# Redesigning a minibinder against a Ramlibacter HPt domain

The binder covers a helical surface of an HPt domain-containing protein from Ramlibacter, where a strip of phenylalanine and leucine side chains is bordered by polar and charged residues. Two helices of the 91-residue minibinder, its second and third, lie against this strip along with the loop that joins them.

Target sequence: MSDAADFQKALQQFRDDYARQVPERLAEARAFLRQCLAAPQDEEPLRGLHGIVHKIAGSAGTFGLKDLSVAARTLEERLDAMLLQPARTRDDFAPLQDELAGLDRLL

Starting binder: SFLDDVRRALASSNLPPGEQSRAYREFAAHWRRFEALIRNLKGVSRSDIRLLERMLSTLLDEILDHLSASEARRLRRAHRREVRRLRRNAR

Predicted structure:
């Protein structure tokens, strides 16, 4: 067994460790989304949701989850646009429940 | 050591002490694995080495998010310095 094989195992362990943390991050994102649905004008939970999605979009590809990174980037762009809106309603947030569920399936 | 720098930086943060300890343990485990791997890079591609360094930088970013701008810059510089030192000693 070469040092290259040991190195590849270590890279895989880094990927696996990252992947194990994603469900908790997505659970936090869903909690923020519930707060957004309950109070659509409150920017605080929207910024929390955006922060989680932004971090996943920026990091998942590095750890071998490219499809997750791309889907998170798409969601992040929608959240960016929502932060720029002068007002938001419950209807703006309702479709995001399925989009977040979609991210779970890309683990 | 760099891990001492990480612990001190976390101690300066606004995280609760339990969260400071968890963040330190998680990063330190990855860092120690990196230190052990970088001692012998024979047969390891340059792209794989850069990927591991990027993974560590990304993990460090999670800690930096809890620090003041000045502390984050200081820890990032310490990180870059130590990675360069380890790379020089790899052979």

All structures here are computed, so every effect on binding is a prediction rather than a measurement. Each round mutates the parent sequence, meaning the best binder so far. Residues belong to the binder unless identified as the target's.

## Round 1: Asp48 to Asn and Leu56 to Ile

Predicted affinity is lower with this pair of helix 3 mutations. Asn48 keeps the aspartate's contact with target Phe7 and hydrogen bond to target Gln8, but loses target Leu11. Ile56 lacks the leucine's contact with target Phe14, and Leu41 leaves target Phe7. Thinner hydrophobic coverage may be responsible, though the two mutations cannot be separated here.

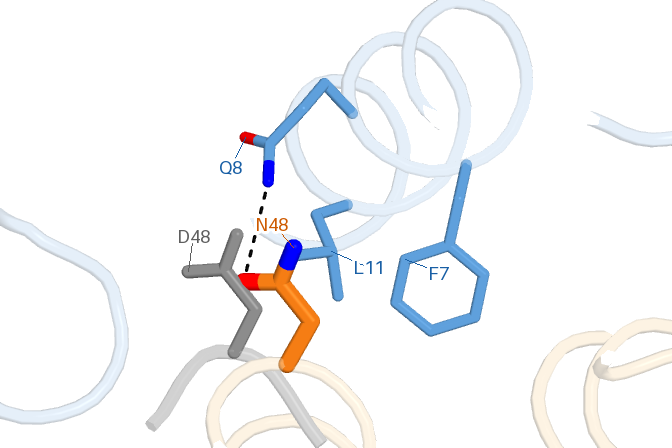
Asp48 to Asn near target Phe7, Gln8 and Leu11, with the old side chain in gray, the new one in orange and target residues in blue. The close-ups each come from a single predicted structure, whose polar contacts are dashed; the text follows the consensus of the predictions, so the two can differ.

## Round 2: Leu56 to Arg

This mutation lowers predicted affinity. Leucine rests against target Phe14, whereas arginine finds no lasting partner, and Glu26 now sits near the like-charged target Glu24. A long, charged side chain probably suits this hydrophobic spot poorly. The starting binder remains the parent.

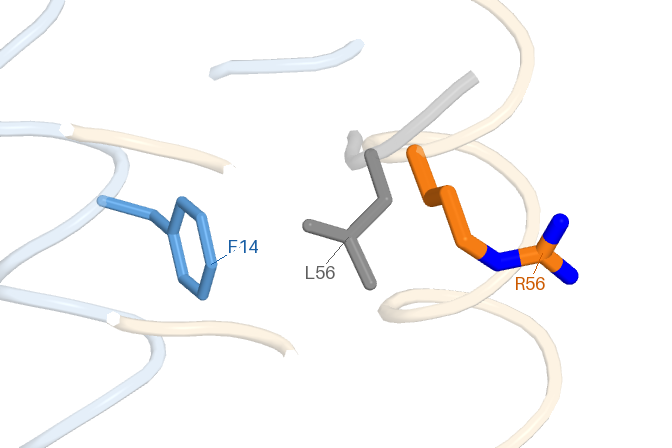
Leu56 to Arg beside target Phe14.

## Round 3: Leu37 to Ala

Predicted affinity is higher, and Ala37 enters the parent sequence. Leucine at this helix 2 position touches target Phe7 and Ala10, while alanine retains only Phe7. Arg33 also loses target Phe14. These losses do not explain the gain, but a smaller side chain may let the helix settle more comfortably.

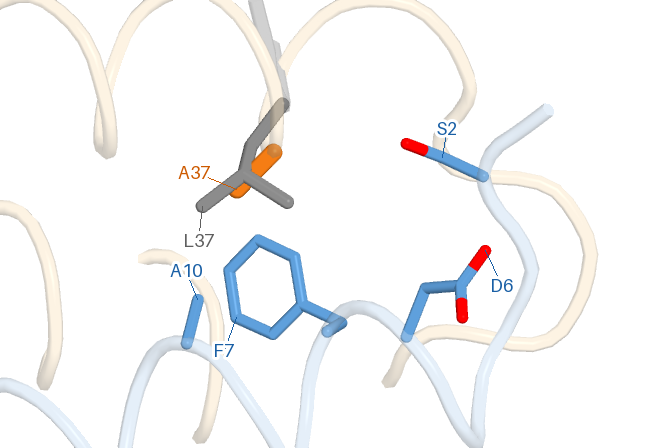
Leu37 to Ala with target Ser2, Asp6, Phe7 and Ala10.

## Round 4: Gly43 to Arg

Predicted affinity is much lower. The loop glycine grazes target Ala4, and arginine only brushes target Asp3. The binder shifts, gaining a salt bridge from Arg22 to target Glu28 but losing hydrogen bonds to target Asp17 and Gln8, plus the contact between Ala37 and target Phe7.

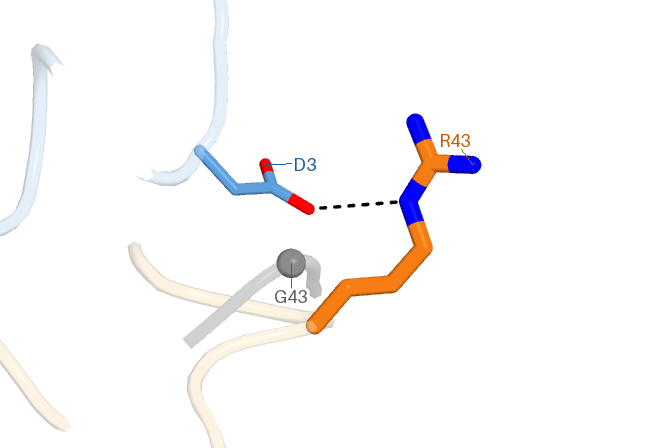
Gly43 to Arg near target Asp3, with the old binder laid onto the new pose.

## Round 5: Gly43 to Ser

Serine also gives much lower predicted affinity. It lightly touches target Asp3 and Ala4, too little change in contacts to account for the drop. Since both a small and a large replacement fare badly, the loop may need a backbone shape that glycine adopts most easily.

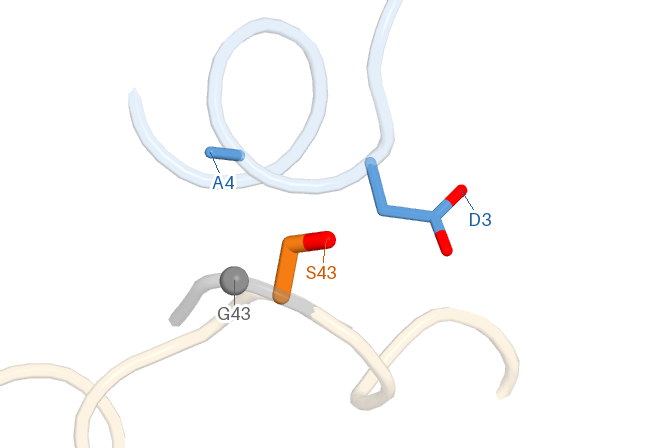
Gly43 to Ser beside target Asp3 and Ala4.

## Round 6: Val44 to Ala

The result is lower predicted affinity. Both residues reach target Phe7 from the loop, but alanine offers the ring less nonpolar surface. Farther away, His30 loses its hydrogen bond to target Asp17. Valine's bulk may help seat the binder, and it stays in the parent.

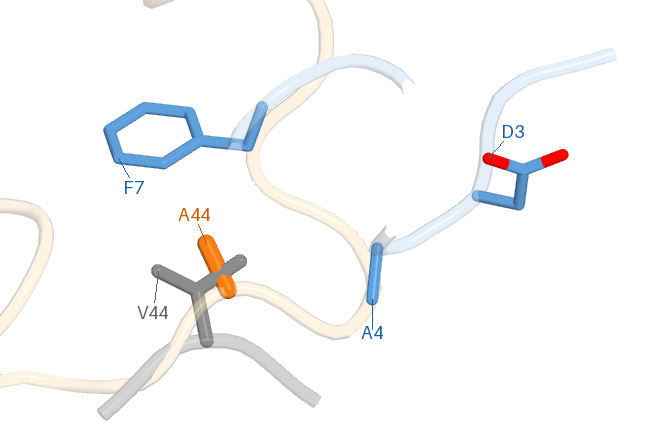
Val44 to Ala with target Asp3, Ala4 and Phe7.

## Round 7: Arg33 to His

Predicted affinity is about the same, and the parent keeps arginine. On helix 2, Arg33 touches target Gln13 and forms a salt bridge with target Asp17. Histidine gives up the bridge and adds a hydrogen bond to Gln13, suggesting that the charge pair is replaceable.

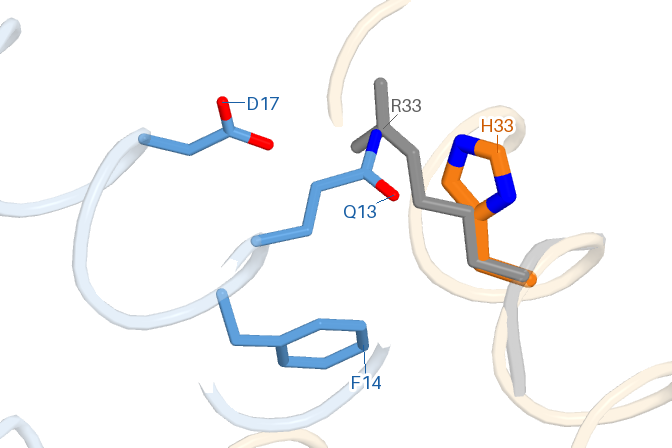
Arg33 to His near target Gln13, Phe14 and Asp17.

## Round 8: His30 to Leu

Predicted affinity falls steeply. From helix 2, histidine both lies against target Phe14 and hydrogen bonds to target Asp17. Leucine can supply only the nonpolar contact. Leu56 and Leu59 also lose Phe14, and Glu62 loses its salt bridge to target Arg25, so histidine may help align both helices.

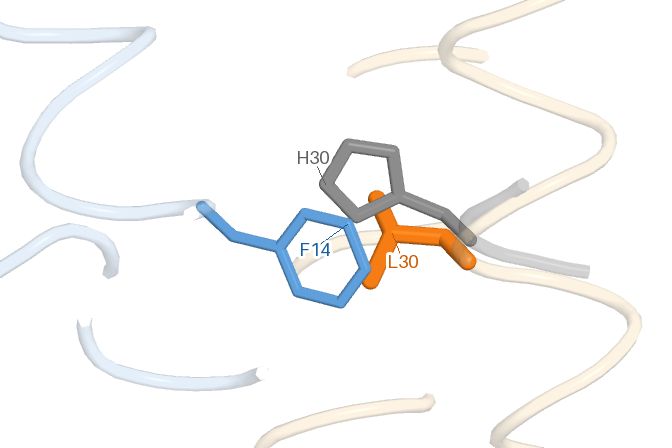
His30 to Leu beside target Phe14, with the old binder laid onto the new pose.

## Round 9: Phe34 to Asp and Glu62 to Gln

Together these give much lower predicted affinity. On helix 2, Phe34 only skims target Phe14, while aspartate presses a charge against that ring and may disturb the binder's own core. On helix 3, neutral Gln62 loses the salt bridge to target Arg25. Either mutation could be costly.

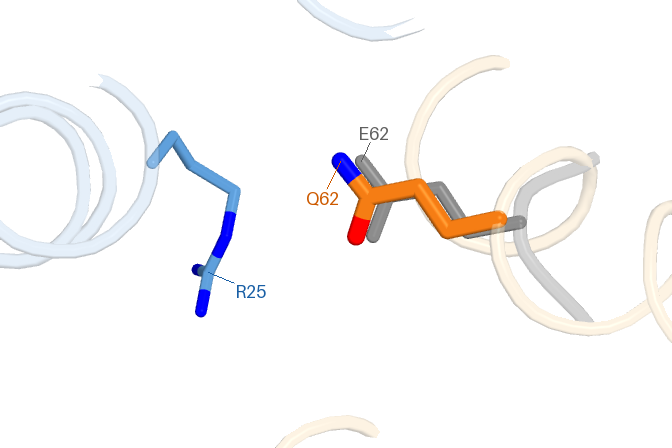
Glu62 to Gln near target Arg25.

## Round 10: Gly43 to Arg and Ser57 to Asn

Predicted affinity is lower than the parent's. Arg43 now lies against target Asp3, but the binder again shifts and loses its hydrogen bonds to target Asp17 and Gln8. Position 57, on helix 3, has no stable target contact with either residue. The contacts do not explain why the drop is milder than in round 4.

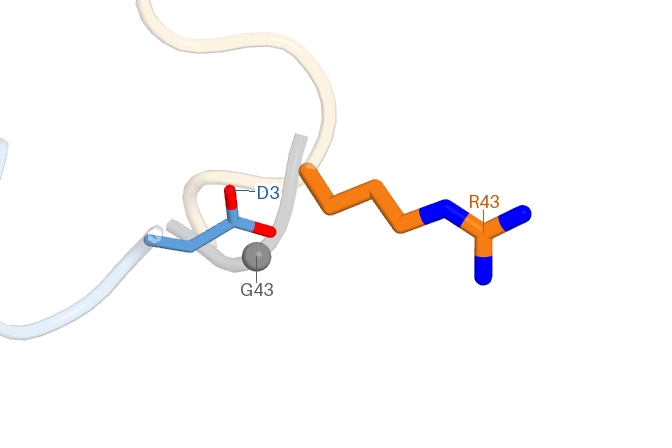
Gly43 to Arg near target Asp3, with the old binder laid onto the new pose.

## Round 11: Ala37 to Ser

Predicted affinity holds roughly level, so alanine stays. Serine preserves the contact with target Phe7 and adds a backbone hydrogen bond with target Ser2. At target Phe14, Arg33 gains contact as Leu56 loses it. Small size seems to matter more here than polarity.

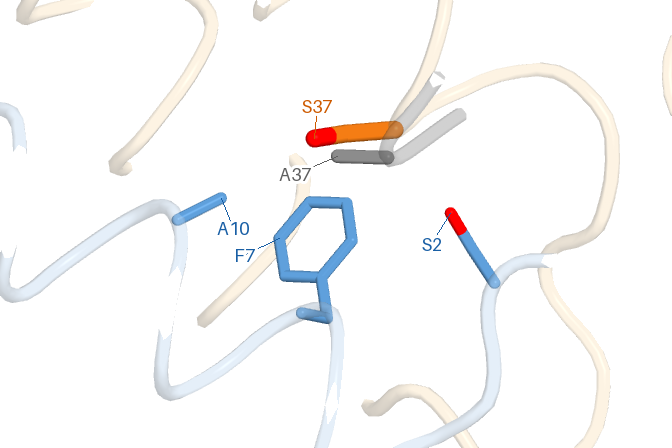
Ala37 to Ser with target Ser2, Phe7 and Ala10.

## Round 12: Leu52 to Arg

Predicted affinity is far lower. Leu52 sits on helix 3 among target Phe7, Leu11 and Phe14, at the center of the hydrophobic strip. With arginine, the binder cannot be placed reliably, so its new contacts are uncertain. Burying a charge here is a likely cause.

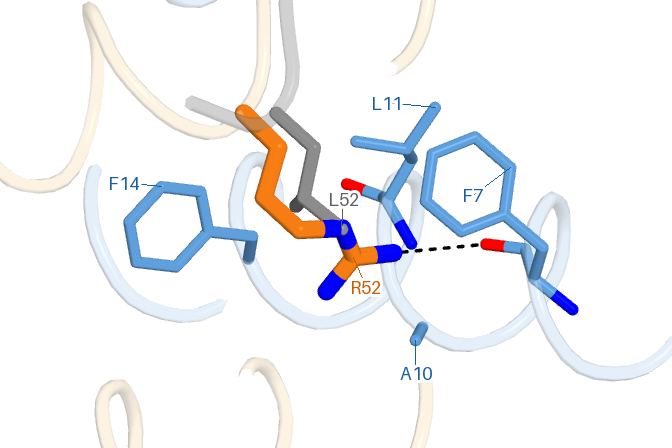
Leu52 to Arg among target Phe7, Ala10, Leu11 and Phe14.

## Round 13: Met55 to Tyr

Tyrosine brings predicted affinity down. Like methionine, it reaches from helix 3 to target Leu11, Phe14, Arg15, Thr62 and Phe63, and it adds a hydrogen bond to Arg15. The contacts alone do not explain the decline. Flexible methionine may fit this recess better than a rigid ring.

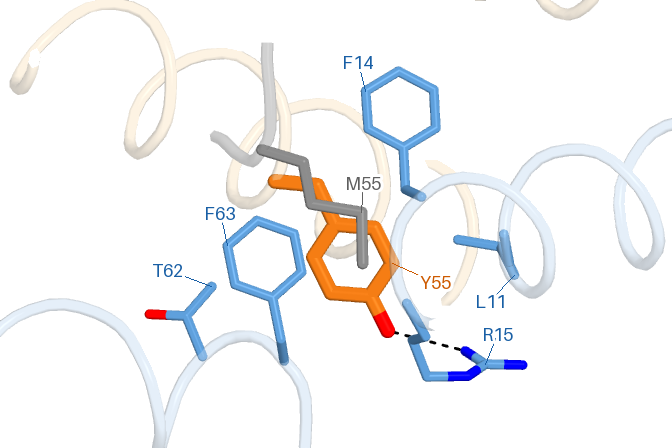
Met55 to Tyr among target Leu11, Phe14, Arg15, Thr62 and Phe63.

## Round 14: Leu56 to Thr

Predicted affinity is essentially unchanged, and leucine is retained. Threonine makes only glancing contact with target Phe14, so leucine's closer packing appears dispensable. The round 2 decline may therefore owe more to arginine's charge or size than to the lost contact.

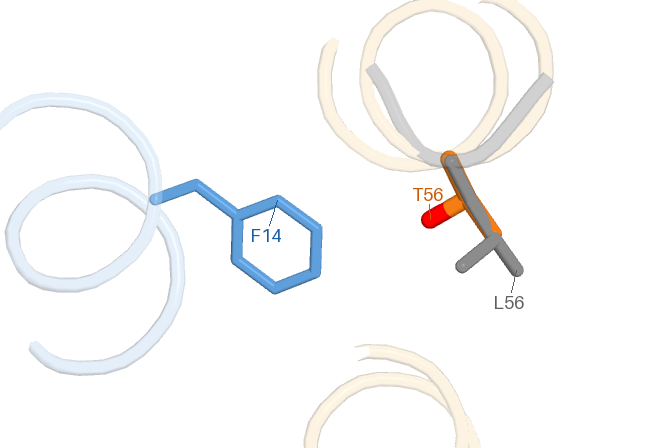
Leu56 to Thr beside target Phe14.

## Round 15: Asp48 to Asn

On its own, this mutation leaves predicted affinity about where it was, and the parent keeps Asp48. Asparagine still meets target Phe7 and Leu11 but drops the hydrogen bond to target Gln8. This points toward Ile56 as the liability in round 1, although that round used a different parent.

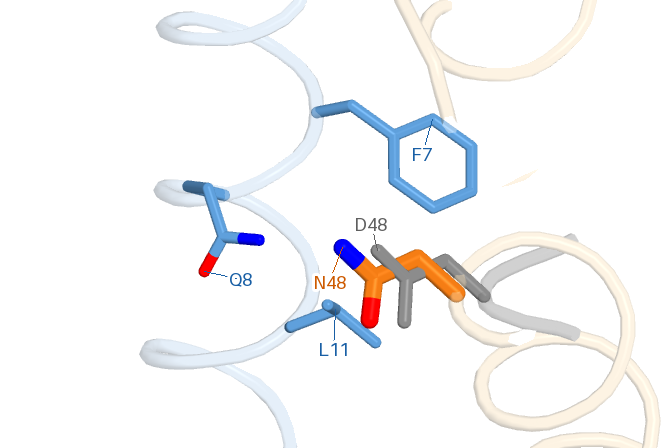
Asp48 to Asn with target Phe7, Gln8 and Leu11.

## Round 16: Arg33 to Thr and Thr58 to Val

The pair yields higher predicted affinity, and both mutations are carried forward. Thr33 trades arginine's contacts with target Gln13 and Asp17 for packing against target Ala10 and Phe14. On helix 3, Val58 keeps threonine's contact with target Phe63, with a methyl replacing the hydroxyl. Both plausibly improve the nonpolar fit, but neither can be credited alone.

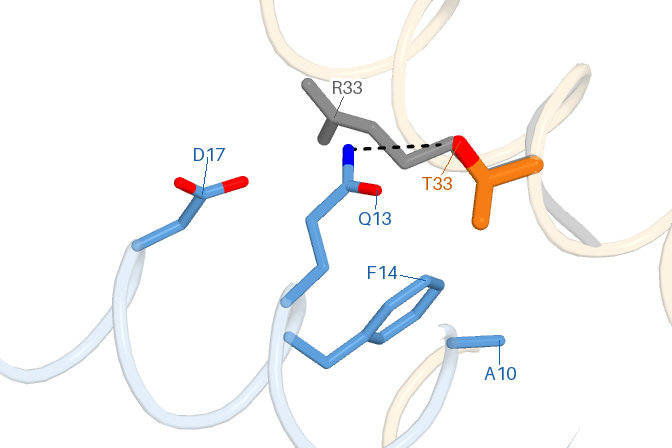
Arg33 to Thr near target Ala10, Gln13, Phe14 and Asp17.

## Round 17: Arg54 to Ile and Glu62 to Arg

Predicted affinity is much lower than in the new parent. On helix 3, Ile54 keeps little of arginine's contact with target Thr62. Arg62 forms salt bridges with target Glu24 and Glu28, but puts a positive charge beside target Arg25, the glutamate's former partner. Contacts with target Asp3 and Gln8 also disappear. Repulsion and lost packing may both contribute.

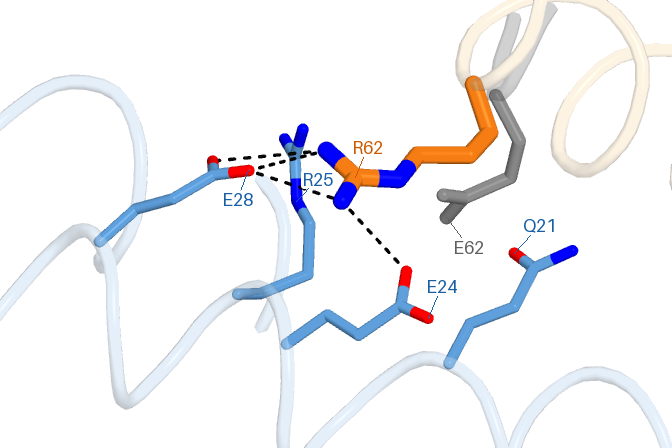
Glu62 to Arg near target Gln21, Glu24, Arg25 and Glu28, with the old binder laid onto the new pose.

## Round 18: Thr33 to Gln and Leu52 to Trp

This combination has lower predicted affinity. Gln33 loses target Phe14 and only grazes target Ala10. Trp52 meets the same target residues as leucine (Phe7, Ala10, Leu11 and Phe14), while Leu59 loses target Phe63. The larger ring may crowd the interface, though its effect is not isolated from that of Gln33.

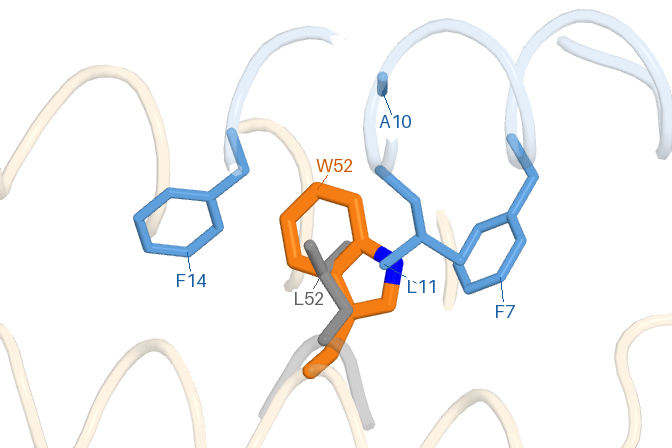
Leu52 to Trp among target Phe7, Ala10, Leu11 and Phe14.

## The final design

The best design comes from round 16 and carries Arg33 to Thr, Leu37 to Ala and Thr58 to Val. Its predicted affinity is higher than the starting binder's, and its interface is modeled with confidence.

Final binder: SFLDDVRRALASSNLPPGEQSRAYREFAAHWRTFEAAIRNLKGVSRSDIRLLERMLSVLLDEILDHLSASEARRLRRAHRREVRRLRRNAR

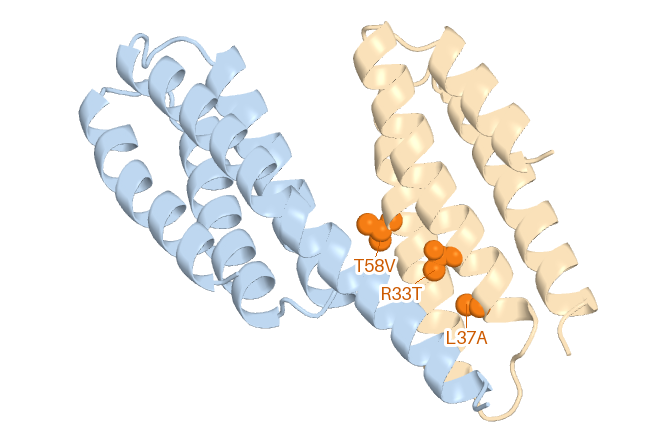
The whole final complex, with the target in pale blue, the binder in pale orange and side chains that differ from the start as orange spheres.

## What this target wants

The predictions favor close nonpolar coverage of target Phe7, Leu11, Phe14 and Phe63. Leu52 and Met55 carry the center, supported by Val44 and Leu59. A small residue, alanine or serine, suits position 37, and Thr33 with Val58 is favored as a pair.

Around the strip, the models favor His30, which links target Phe14 and Asp17, and Gly43 in the loop. Glutamate at 62, facing target Arg25, also looks worth keeping, though it is only ever replaced alongside another mutation. Position 48 tolerates asparagine, and position 56 tolerates threonine.

The predictions argue against arginine at 52 or 56, replacing Gly43, shrinking Val44 and removing the polar group at 30. Larger aromatic rings at the center are also disfavored, at 55 and possibly at 52. An added hydrogen bond or salt bridge does not by itself promise higher predicted affinity.